Q: What chemical problem does this site on the GGDEF domain of Vibrio cholerae diguanylate cyclase VdcA pose?

A: The surface is largely helical and mixes charged side chains with nonpolar ones and glycines. A binder has to cover the greasy parts without leaving buried polar groups unpaired.

Q: The binder is an antibody Fv, numbered sequentially along each chain.

The target is: QQVSLIMLDIDHFKALNDNYGHLFGDQIIRAIAKRLQSLCRDGVTAYRYGGEEFALIAPHKSLRIARQFAESVRRSIEKLTVKDRRSGQSVGSITASFGVVEKIEGDSLESLIGRADGLLYEAKNLGRNRVMPL

The starting design is: VH: QVQLVQSGAEVKKPGASVKVSCKAFGYTFTYHSMHWVRQAPGQGLEWVGWILPLNGNTNYAQKFQGRVTMTRDTSISTAYMELSRLRSDDTAVYYCARLNPTTMAFDIWGQGTMVTVSS VL: DIQMTQSPSSVSASVGDRVTIACRASESVNGLLNWYQQRPGKAPQLLIYAAAILQSGVPSRFSGSGSGTDFTLTINSLQPEDFATYYCQQYRKGRSTFGGGTKLEIK

Predicted structure:
């Protein structure tokens, strides 16, 4: 069955926690989760995969289409404004990095995730705030 | 079509340095990390590290940290590995290999460059 | 770094035999386990990636399986060209390690 996986990680999340505190980091996580839920359509589902990592499962979507969707998600996150609830101060320019794969015959769930995670690593290595593969 | 062509064999004395080149053909050089793997005579494969040609970022195996330098020239699609303060146990064939980011595997390998370190 | 243990280190077999080679990782590699074939005097060539997916052009007598930390390469009905050394490889978070290799020799 055709399916694509999108893995994403919030850029510089440790620095955000260090600069604004862990409660603000939690606000960022919640804001991103909410934005991902609002962007899901056509059977795409979003999951929190780890601390600052999320996964999107995109049934019936090719690599090209999933990459296009990931790019639209990237742009949406980039434009997100998150306010520190305590101070009211807005923090703009939160970004994320993305790895996108299409399931290939022979992939297990583990290898599909592993390949996406490898591409996510490459996105960070290339300078973050981007979707891999190019 | 897609291939990696490496520089020729080298004979060096202990304490010297060697610089091996790897020229890429048939693909977008800057988008794939270039890995280096060595193999001592009769021994297995040992990963040395990688360079990402787009930005020059590197990652080296701990064993080689401080002795290896990887560079590239994007204008001629060529990656380089330099190993300094050579010892006899650095005698090996040195391969370059392209990482395919879709498969996360080394799908194209150079032909190898024999480096012999002897007094 | 993740340690890769390959067994056996060598195996003797005849044309037509079935051979199984094992690879164990010291921790999970998330299914990113690759197999390479190296003929004498040649560079390694990719056979299988992601534990079980055959590289283009690789004969169907080669197959890979496994998950977590335990993986196998199986060669069905050995051919003369299959007598070579086989390496497993993991690649996680930008760092790679290879197994020690398995030399497949003609009996």
């Amino acid at each position: 069955q055709q399916v694509s996986l999108i893995m994403l990680d919030i850029d510089h999340f440790k620095a955000l926690n260090d600069n604004y505190g862990h409660l603000f980091g939690d606000q960022i996580i919640r804001a991103i989760a909410k934005r991902l839920q609002s962007l899901c359509r056509d059977g795409v589902t979003a999951y929190r995969y780890g601390g600052e990592e999320f996964a999107l499962i995109a049934p019936h979507k090719s690599l090209r289409i999933a990459r296009q969707f990931a790019e639209s998600v990237r742009r949406s996150i980039e434009k997100l404004t998150v306010k520190d609830r305590r101070s009211g101060q807005s923090v703009g320019s939160i970004t994320a990095s993305f790895g996108v794969v299409e399931k290939i015959e022979g992939d297990s769930l583990e290898s599909l995730i592993g390949r996406a995670d490898g591409l996510l690593y490459e996105a960070k290595n290339l300078g973050r705030n981007r979707v891999m593969p190019l | 079509q897609v291939q990696l062509v490496q520089s020729g064999a080298e004979v060096k004395k202990p304490g010297a340095s060697v610089k091996v080149s790897c020229k890429a053909f048939g693909y977008t050089f800057t988008y794939h990390s270039m890995h280096w793997v060595r193999q001592a005579p009769g021994q297995g494969l040992e990963w040395v590290g990688w360079i990402l040609p787009l930005n020059g970022n590197t990652n080296y195996a701990q064993k080689f940290q401080g002795r290896v330098t990887m560079t590239r020239d994007t204008s001629i699609s060529t990656a380089y590995m330099e190993l300094s303060r050579l010892r006899s146990d650095d005698t090996a064939v040195y391969y370059c290999a392209r990482l395919n980011p879709t498969t996360m595997a080394f799908d194209i390998w150079g032909q190898g460059t024999m480096v012999t370190v002897s007094s | 770094d993740i340690q890769m243990t390959q067994s056996p280190s060598s195996v003797s077999a005849s044309v037509g035999d079935r051979v199984t080679i094992a690879c164990r990782a010291s921790e999970s590699v998330n299914g990113l386990l690759n197999w390479y074939q190296q003929r004498p005097g040649k560079a390694p060539q990719l056979l299988i990636y992601a534990a079980a997916i055959l590289q283009s052009g690789v004969p169907s007598r080669f197959s890979g399986s496994g998950s977590g930390t335990d993986f196998t390469l199986t060669i069905n009905s050995l051919q003369p060209e299959d007598f070579a050394t086989y390496y497993c490889q993991q690649y996680r978070k930008g760092r790679s390690t290879f197994g020690g290799g398995t030399k497949l020799e003609i009996k």

How are substitutions judged?

A: Structures and outcomes alike are computed rather than measured, with each effect coming from a comparison of predicted interfaces. Every step is built on, and ranked against, the best design so far, called the template. Binder residues are marked heavy or light, and all others are the target's.

Q: Light Ala50 grazes target Asp107, Ser111 and Arg115. What does Ala50Leu do?

A: It ranks far worse. Leucine presses against Ser111 and Arg115, and although contacts form elsewhere, heavy Leu54 leaves Leu126, heavy Asn55 loses its hydrogen bond to Asn125, and light Leu32 leaves Arg115. The extra bulk probably shifts the whole binder.

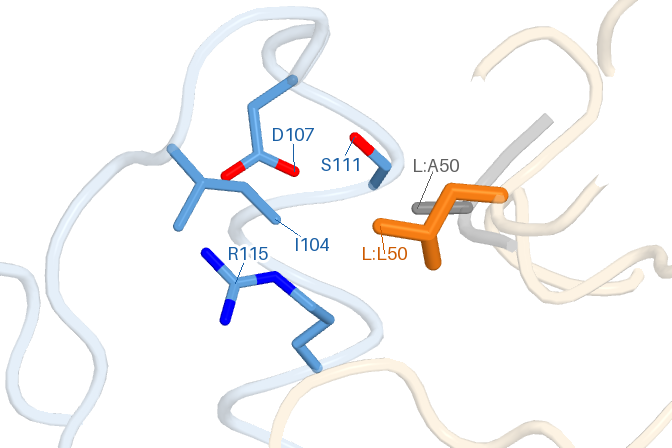
Light Ala50Leu is shown near Asp107, Ser111 and Arg115, with the old side chain gray, the new one orange and target residues blue. Each close-up shows one of several predicted models, with close polar atoms joined by dashes; the text goes by what most predictions agree on, which may be fewer bonds.

Q: Light Asn30 brushes target Glu110, Ser111 and Gly114. How does Asn30Ile fare?

A: The ranking hardly moves, so the template stays. Isoleucine rests on Glu110, Ile113 and Gly114, and light Lys93 gains a salt bridge to Asp117, yet these additions bring no clear benefit.

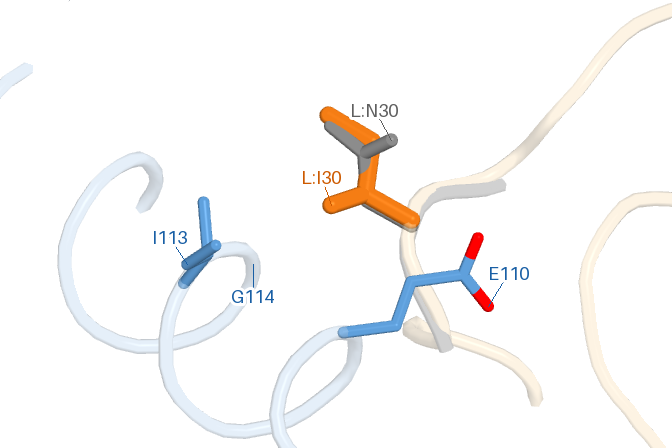
Light Asn30Ile is shown with target Glu110, Ile113 and Gly114.

Q: What about heavy Leu52Ile, where leucine lies against target Asn125 and Leu126?

A: It ranks about level and is not kept. Isoleucine covers the same two residues, so the isomers seem interchangeable in this template.

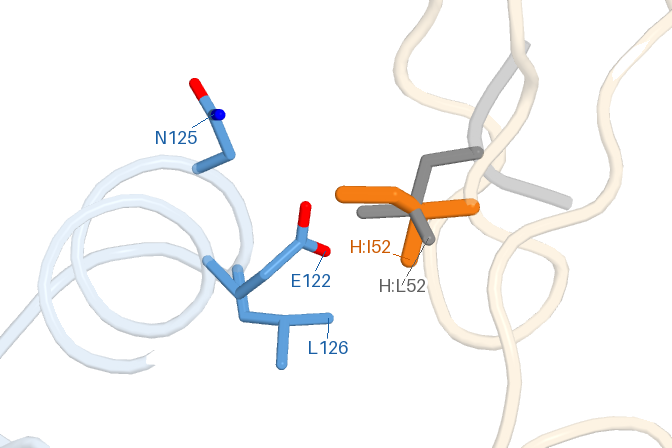
Heavy Leu52Ile appears beside target Glu122, Asn125 and Leu126.

Q: The next step combines heavy Thr103Gln, light Asn30His and light Gly94Lys. The old residues skim target Arg115, the Glu110 area and Tyr121, respectively. What happens?

A: Again there is little change, and the template stands. The lysine settles on Tyr121, the histidine remains marginal, and the glutamine finds no stable partner. New heavy-chain packing on Leu119 may be offset by losses, including heavy Trp50's contact with Asn125.

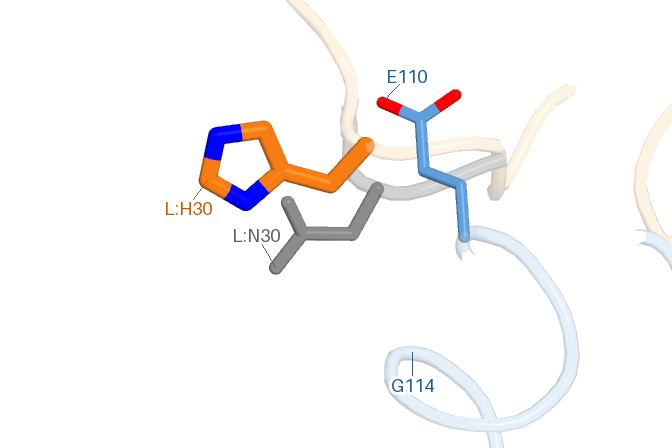
Light Asn30His is drawn with target Glu110 and Gly114.

Q: Light Leu32 covers target Gly114 and Arg115. What comes of Leu32Ser?

A: That design ranks worse. Serine only just reaches Gly114. Glycine leaves a helix surface exposed, and leucine probably supplies nonpolar cover that a short, polar side chain cannot.

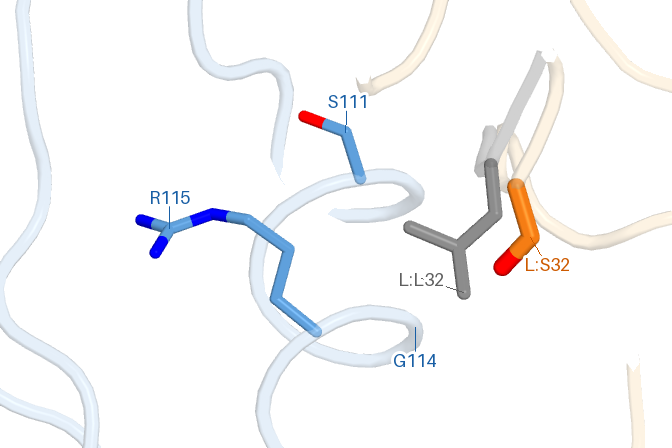
Light Leu32Ser is shown near target Ser111, Gly114 and Arg115.

Q: Heavy Asn55 hydrogen-bonds to the backbone of target Asn125. And Asn55Thr?

A: It ranks worse than the template. Threonine leans on Leu126 instead of making that bond, which suggests that asparagine's longer polar reach is worth more than the packing.

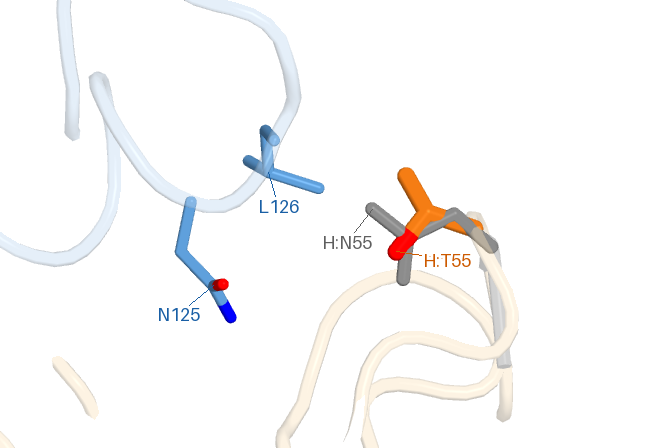
Heavy Asn55Thr appears with target Asn125 and Leu126.

Q: Heavy Thr103, in the third heavy-chain binding loop, grazes target Arg115. What does Thr103Leu do?

A: It ranks better and becomes the template. Leucine has no consistent contact with the target, so the contacts do not explain the gain.

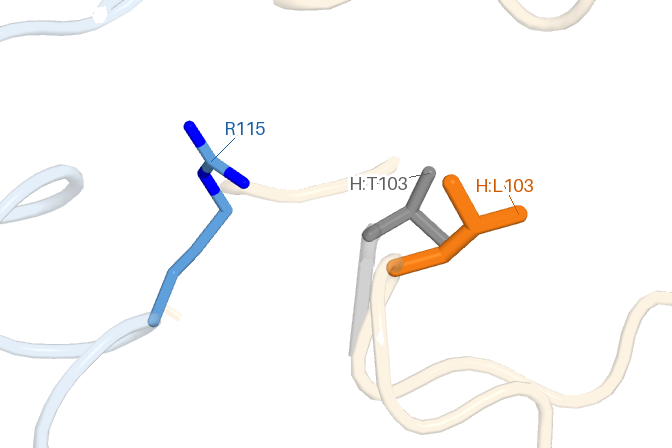
Heavy Thr103Leu is drawn with target Arg115.

Q: Heavy Tyr31 rests on target Leu134. How does Tyr31Leu compare?

A: The leucine version ranks worse. It still meets Leu134, but heavy Pro101 loses its contact with Met132. The broad aromatic ring may support this edge of the interface better.

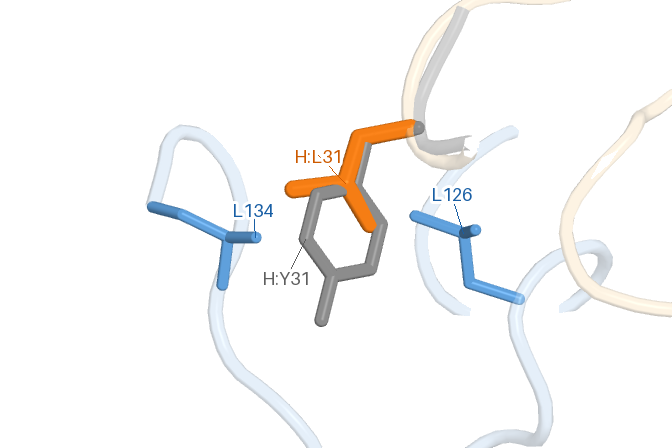
Heavy Tyr31Leu is shown beside target Leu126 and Leu134.

Q: In this template heavy Leu54 contacts target Leu126, heavy Thr102 skims Arg115, Leu119 and Pro133, and heavy Met104 covers Gly118. What about Leu54Ile, Thr102Ile and Met104Leu together?

A: The combination ranks far worse. Heavy Ile102 meets Pro133 and heavy Leu104 meets Arg115 and Gly118, but heavy Ile54 nearly loses Leu126 and heavy Trp50 comes off Asn125. The altered shapes may fit poorly, though no single substitution can be blamed.

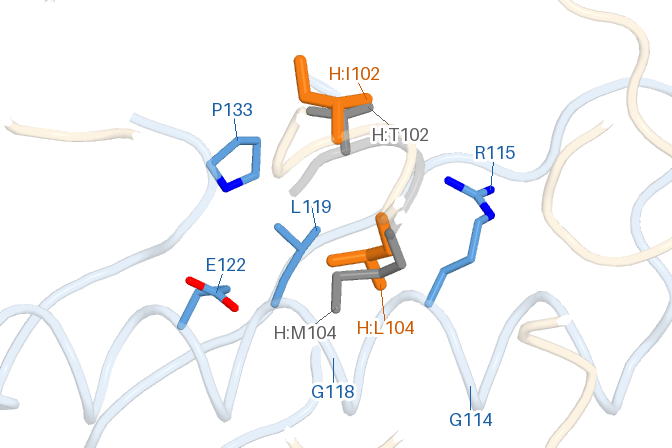
Heavy Met104Leu and Thr102Ile appear with target Arg115, Gly118, Leu119 and Pro133.

Q: Another step joins heavy Leu52His, Thr102Ser and Leu103Glu. Beforehand, the first position lies on target Asn125 and Leu126, the second has only those faint contacts, and the third has no steady partner. What is the result?

A: It ranks slightly better, and all three enter the template. Histidine sits on Leu126, the serine's backbone hydrogen-bonds to Arg115, and glutamate brushes that arginine. Heavy Asn57 also bonds to the Asn125 backbone, and heavy Met104 reaches Leu119. Better polar pairing may be responsible, but the credit cannot be divided.

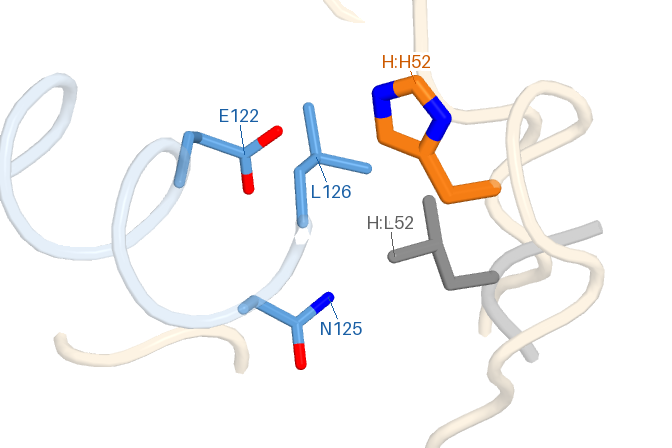
Heavy Leu52His is shown with target Glu122, Asn125 and Leu126.

Q: With heavy His52 now on target Leu126, what does His52Ile do?

A: It ranks far worse. Isoleucine contacts Asn125 instead, while heavy Trp50 loses Asn125, heavy Met104 loses Leu119, and light Lys93 stops packing against Tyr121. Since isoleucine is tolerated in the starting design, its effect apparently depends on the accompanying loop residues.

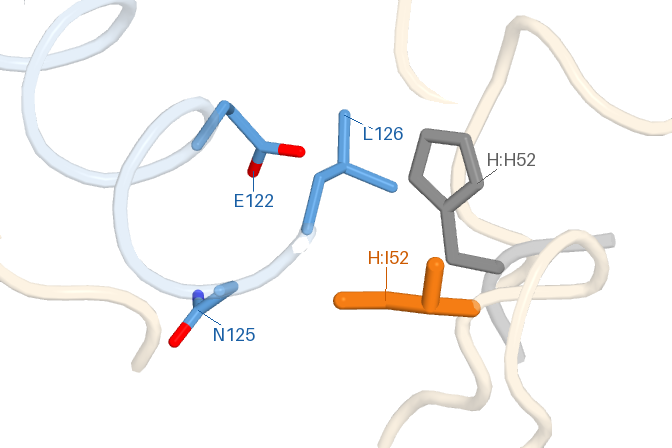
Heavy His52Ile is drawn near target Glu122, Asn125 and Leu126.

Q: Heavy Met104 spans target Gly118 and Leu119. How does Met104Glu fare?

A: Glutamate ranks worse. It keeps Gly118 but gives up Leu119, and its negative charge may sit badly near target Glu122, even though heavy His52 gains a hydrogen bond to that residue.

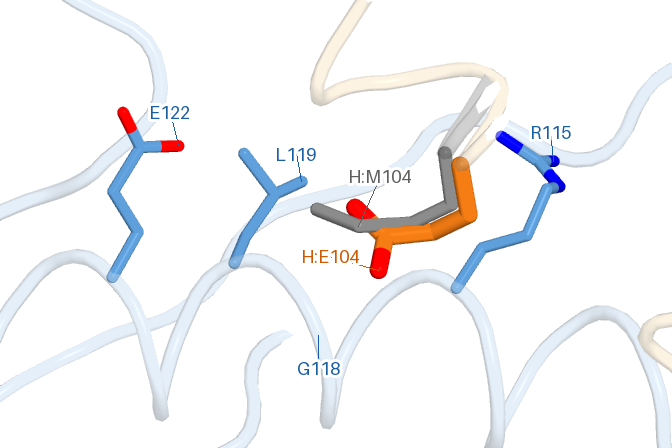
Heavy Met104Glu appears among target Arg115, Gly118, Leu119 and Glu122.

Q: Consider heavy Leu99Tyr, heavy Ser102Tyr and light Leu32Glu. The old residues, in order, graze target Glu122, bond through the backbone to Arg115, and cover Gly114 and Arg115. What follows?

A: This step ranks far worse. The prediction cannot place the binder reliably, so no new contacts can be trusted. Two bulky rings and a charge at a nonpolar contact could each be disruptive, but their effects are not separated.

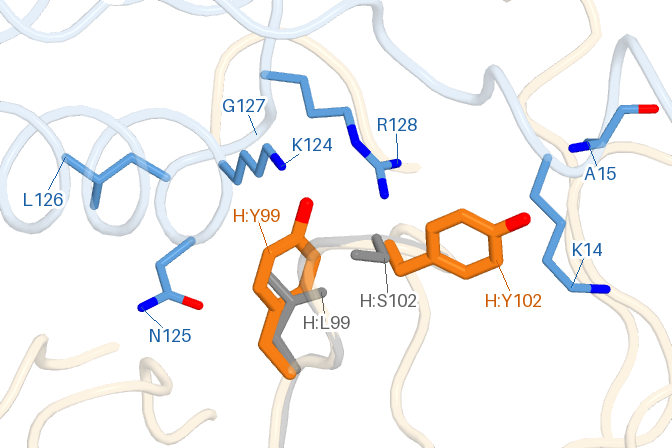
Heavy Ser102Tyr and Leu99Tyr are shown with the old binder laid onto the new pose, near target Lys14, Ala15 and Lys124 through Arg128.

Q: What if heavy Met104, still on target Gly118 and Leu119, undergoes Met104Tyr?

A: The result ranks worse. Tyrosine lies against Gly118 and Glu122 and hydrogen-bonds to the Gly118 backbone, but light Lys93 trades its hold on Tyr121 for a salt bridge to Asp117. The rigid ring may fit only at a cost to neighboring contacts.

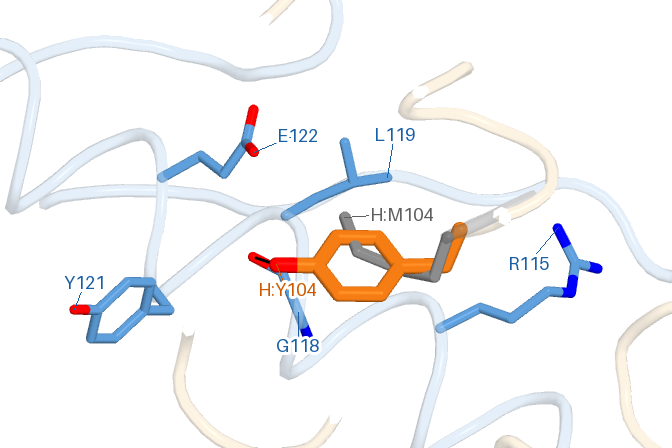
Heavy Met104Tyr is drawn with target Gly118, Leu119, Tyr121 and Glu122.

Q: And heavy Met104Arg, starting from those same Gly118 and Leu119 contacts?

A: Arginine ranks better and joins the template. It runs along Arg115, Gly118 and Glu122, hydrogen-bonds to the Gly118 backbone and forms a salt bridge with Glu122. Its flexible stem probably gives cover much as methionine does, while its positive tip pairs with the acid.

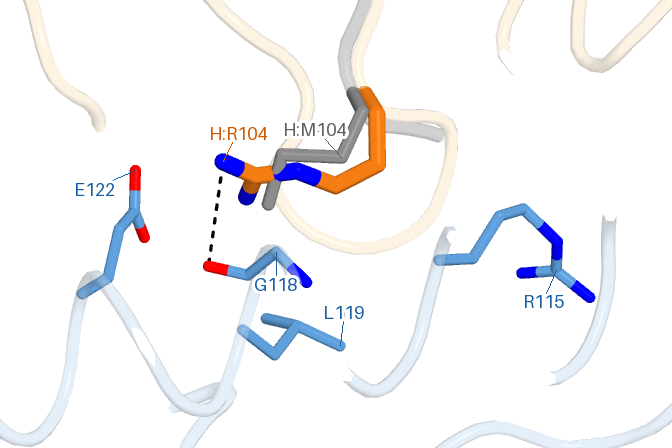
Heavy Met104Arg is shown with target Arg115, Gly118, Leu119 and Glu122.

Q: Which design is best overall?

A: The one carrying heavy Leu52His, Thr102Ser, Thr103Glu and Met104Arg relative to the start. It ranks far better than the starting design, and its interface is predicted with confidence.

Its sequence is: VH: QVQLVQSGAEVKKPGASVKVSCKAFGYTFTYHSMHWVRQAPGQGLEWVGWIHPLNGNTNYAQKFQGRVTMTRDTSISTAYMELSRLRSDDTAVYYCARLNPSERAFDIWGQGTMVTVSS VL: DIQMTQSPSSVSASVGDRVTIACRASESVNGLLNWYQQRPGKAPQLLIYAAAILQSGVPSRFSGSGSGTDFTLTINSLQPEDFATYYCQQYRKGRSTFGGGTKLEIK

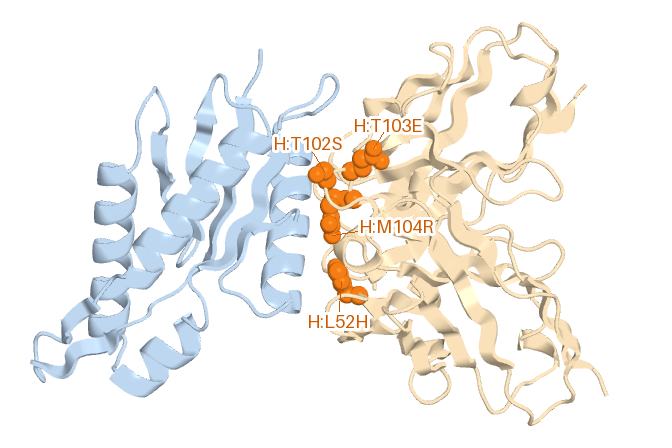
The whole final complex is shown with the target pale blue, the binder pale orange and side chains that differ from the start as orange spheres.

Q: What does this target want from a binder?

A: The predictions favor a long, flexible, positive side chain at heavy 104, covering target Gly118 and pairing with Glu122. They also favor nonpolar cover from light Leu32 over Gly114 and Arg115, an aromatic ring at heavy 31 against Leu134, and an amide at heavy 55 bonding to the Asn125 backbone.

Heavy Trp50, His52, Leu54 and Asn57 complete the modelled grip on Asn125 and Leu126, while light Ile53 covers the loop around Gly106. Heavy His52, Ser102 and Glu103 are best treated as a set.

The predictions disfavor leucine's bulk at light 50, serine at light 32, leucine at heavy 31, threonine at heavy 55, glutamate or tyrosine at heavy 104, and isoleucine at heavy 52 once that set is present. An added contact is no guarantee of improvement, because its cost can appear elsewhere in the interface.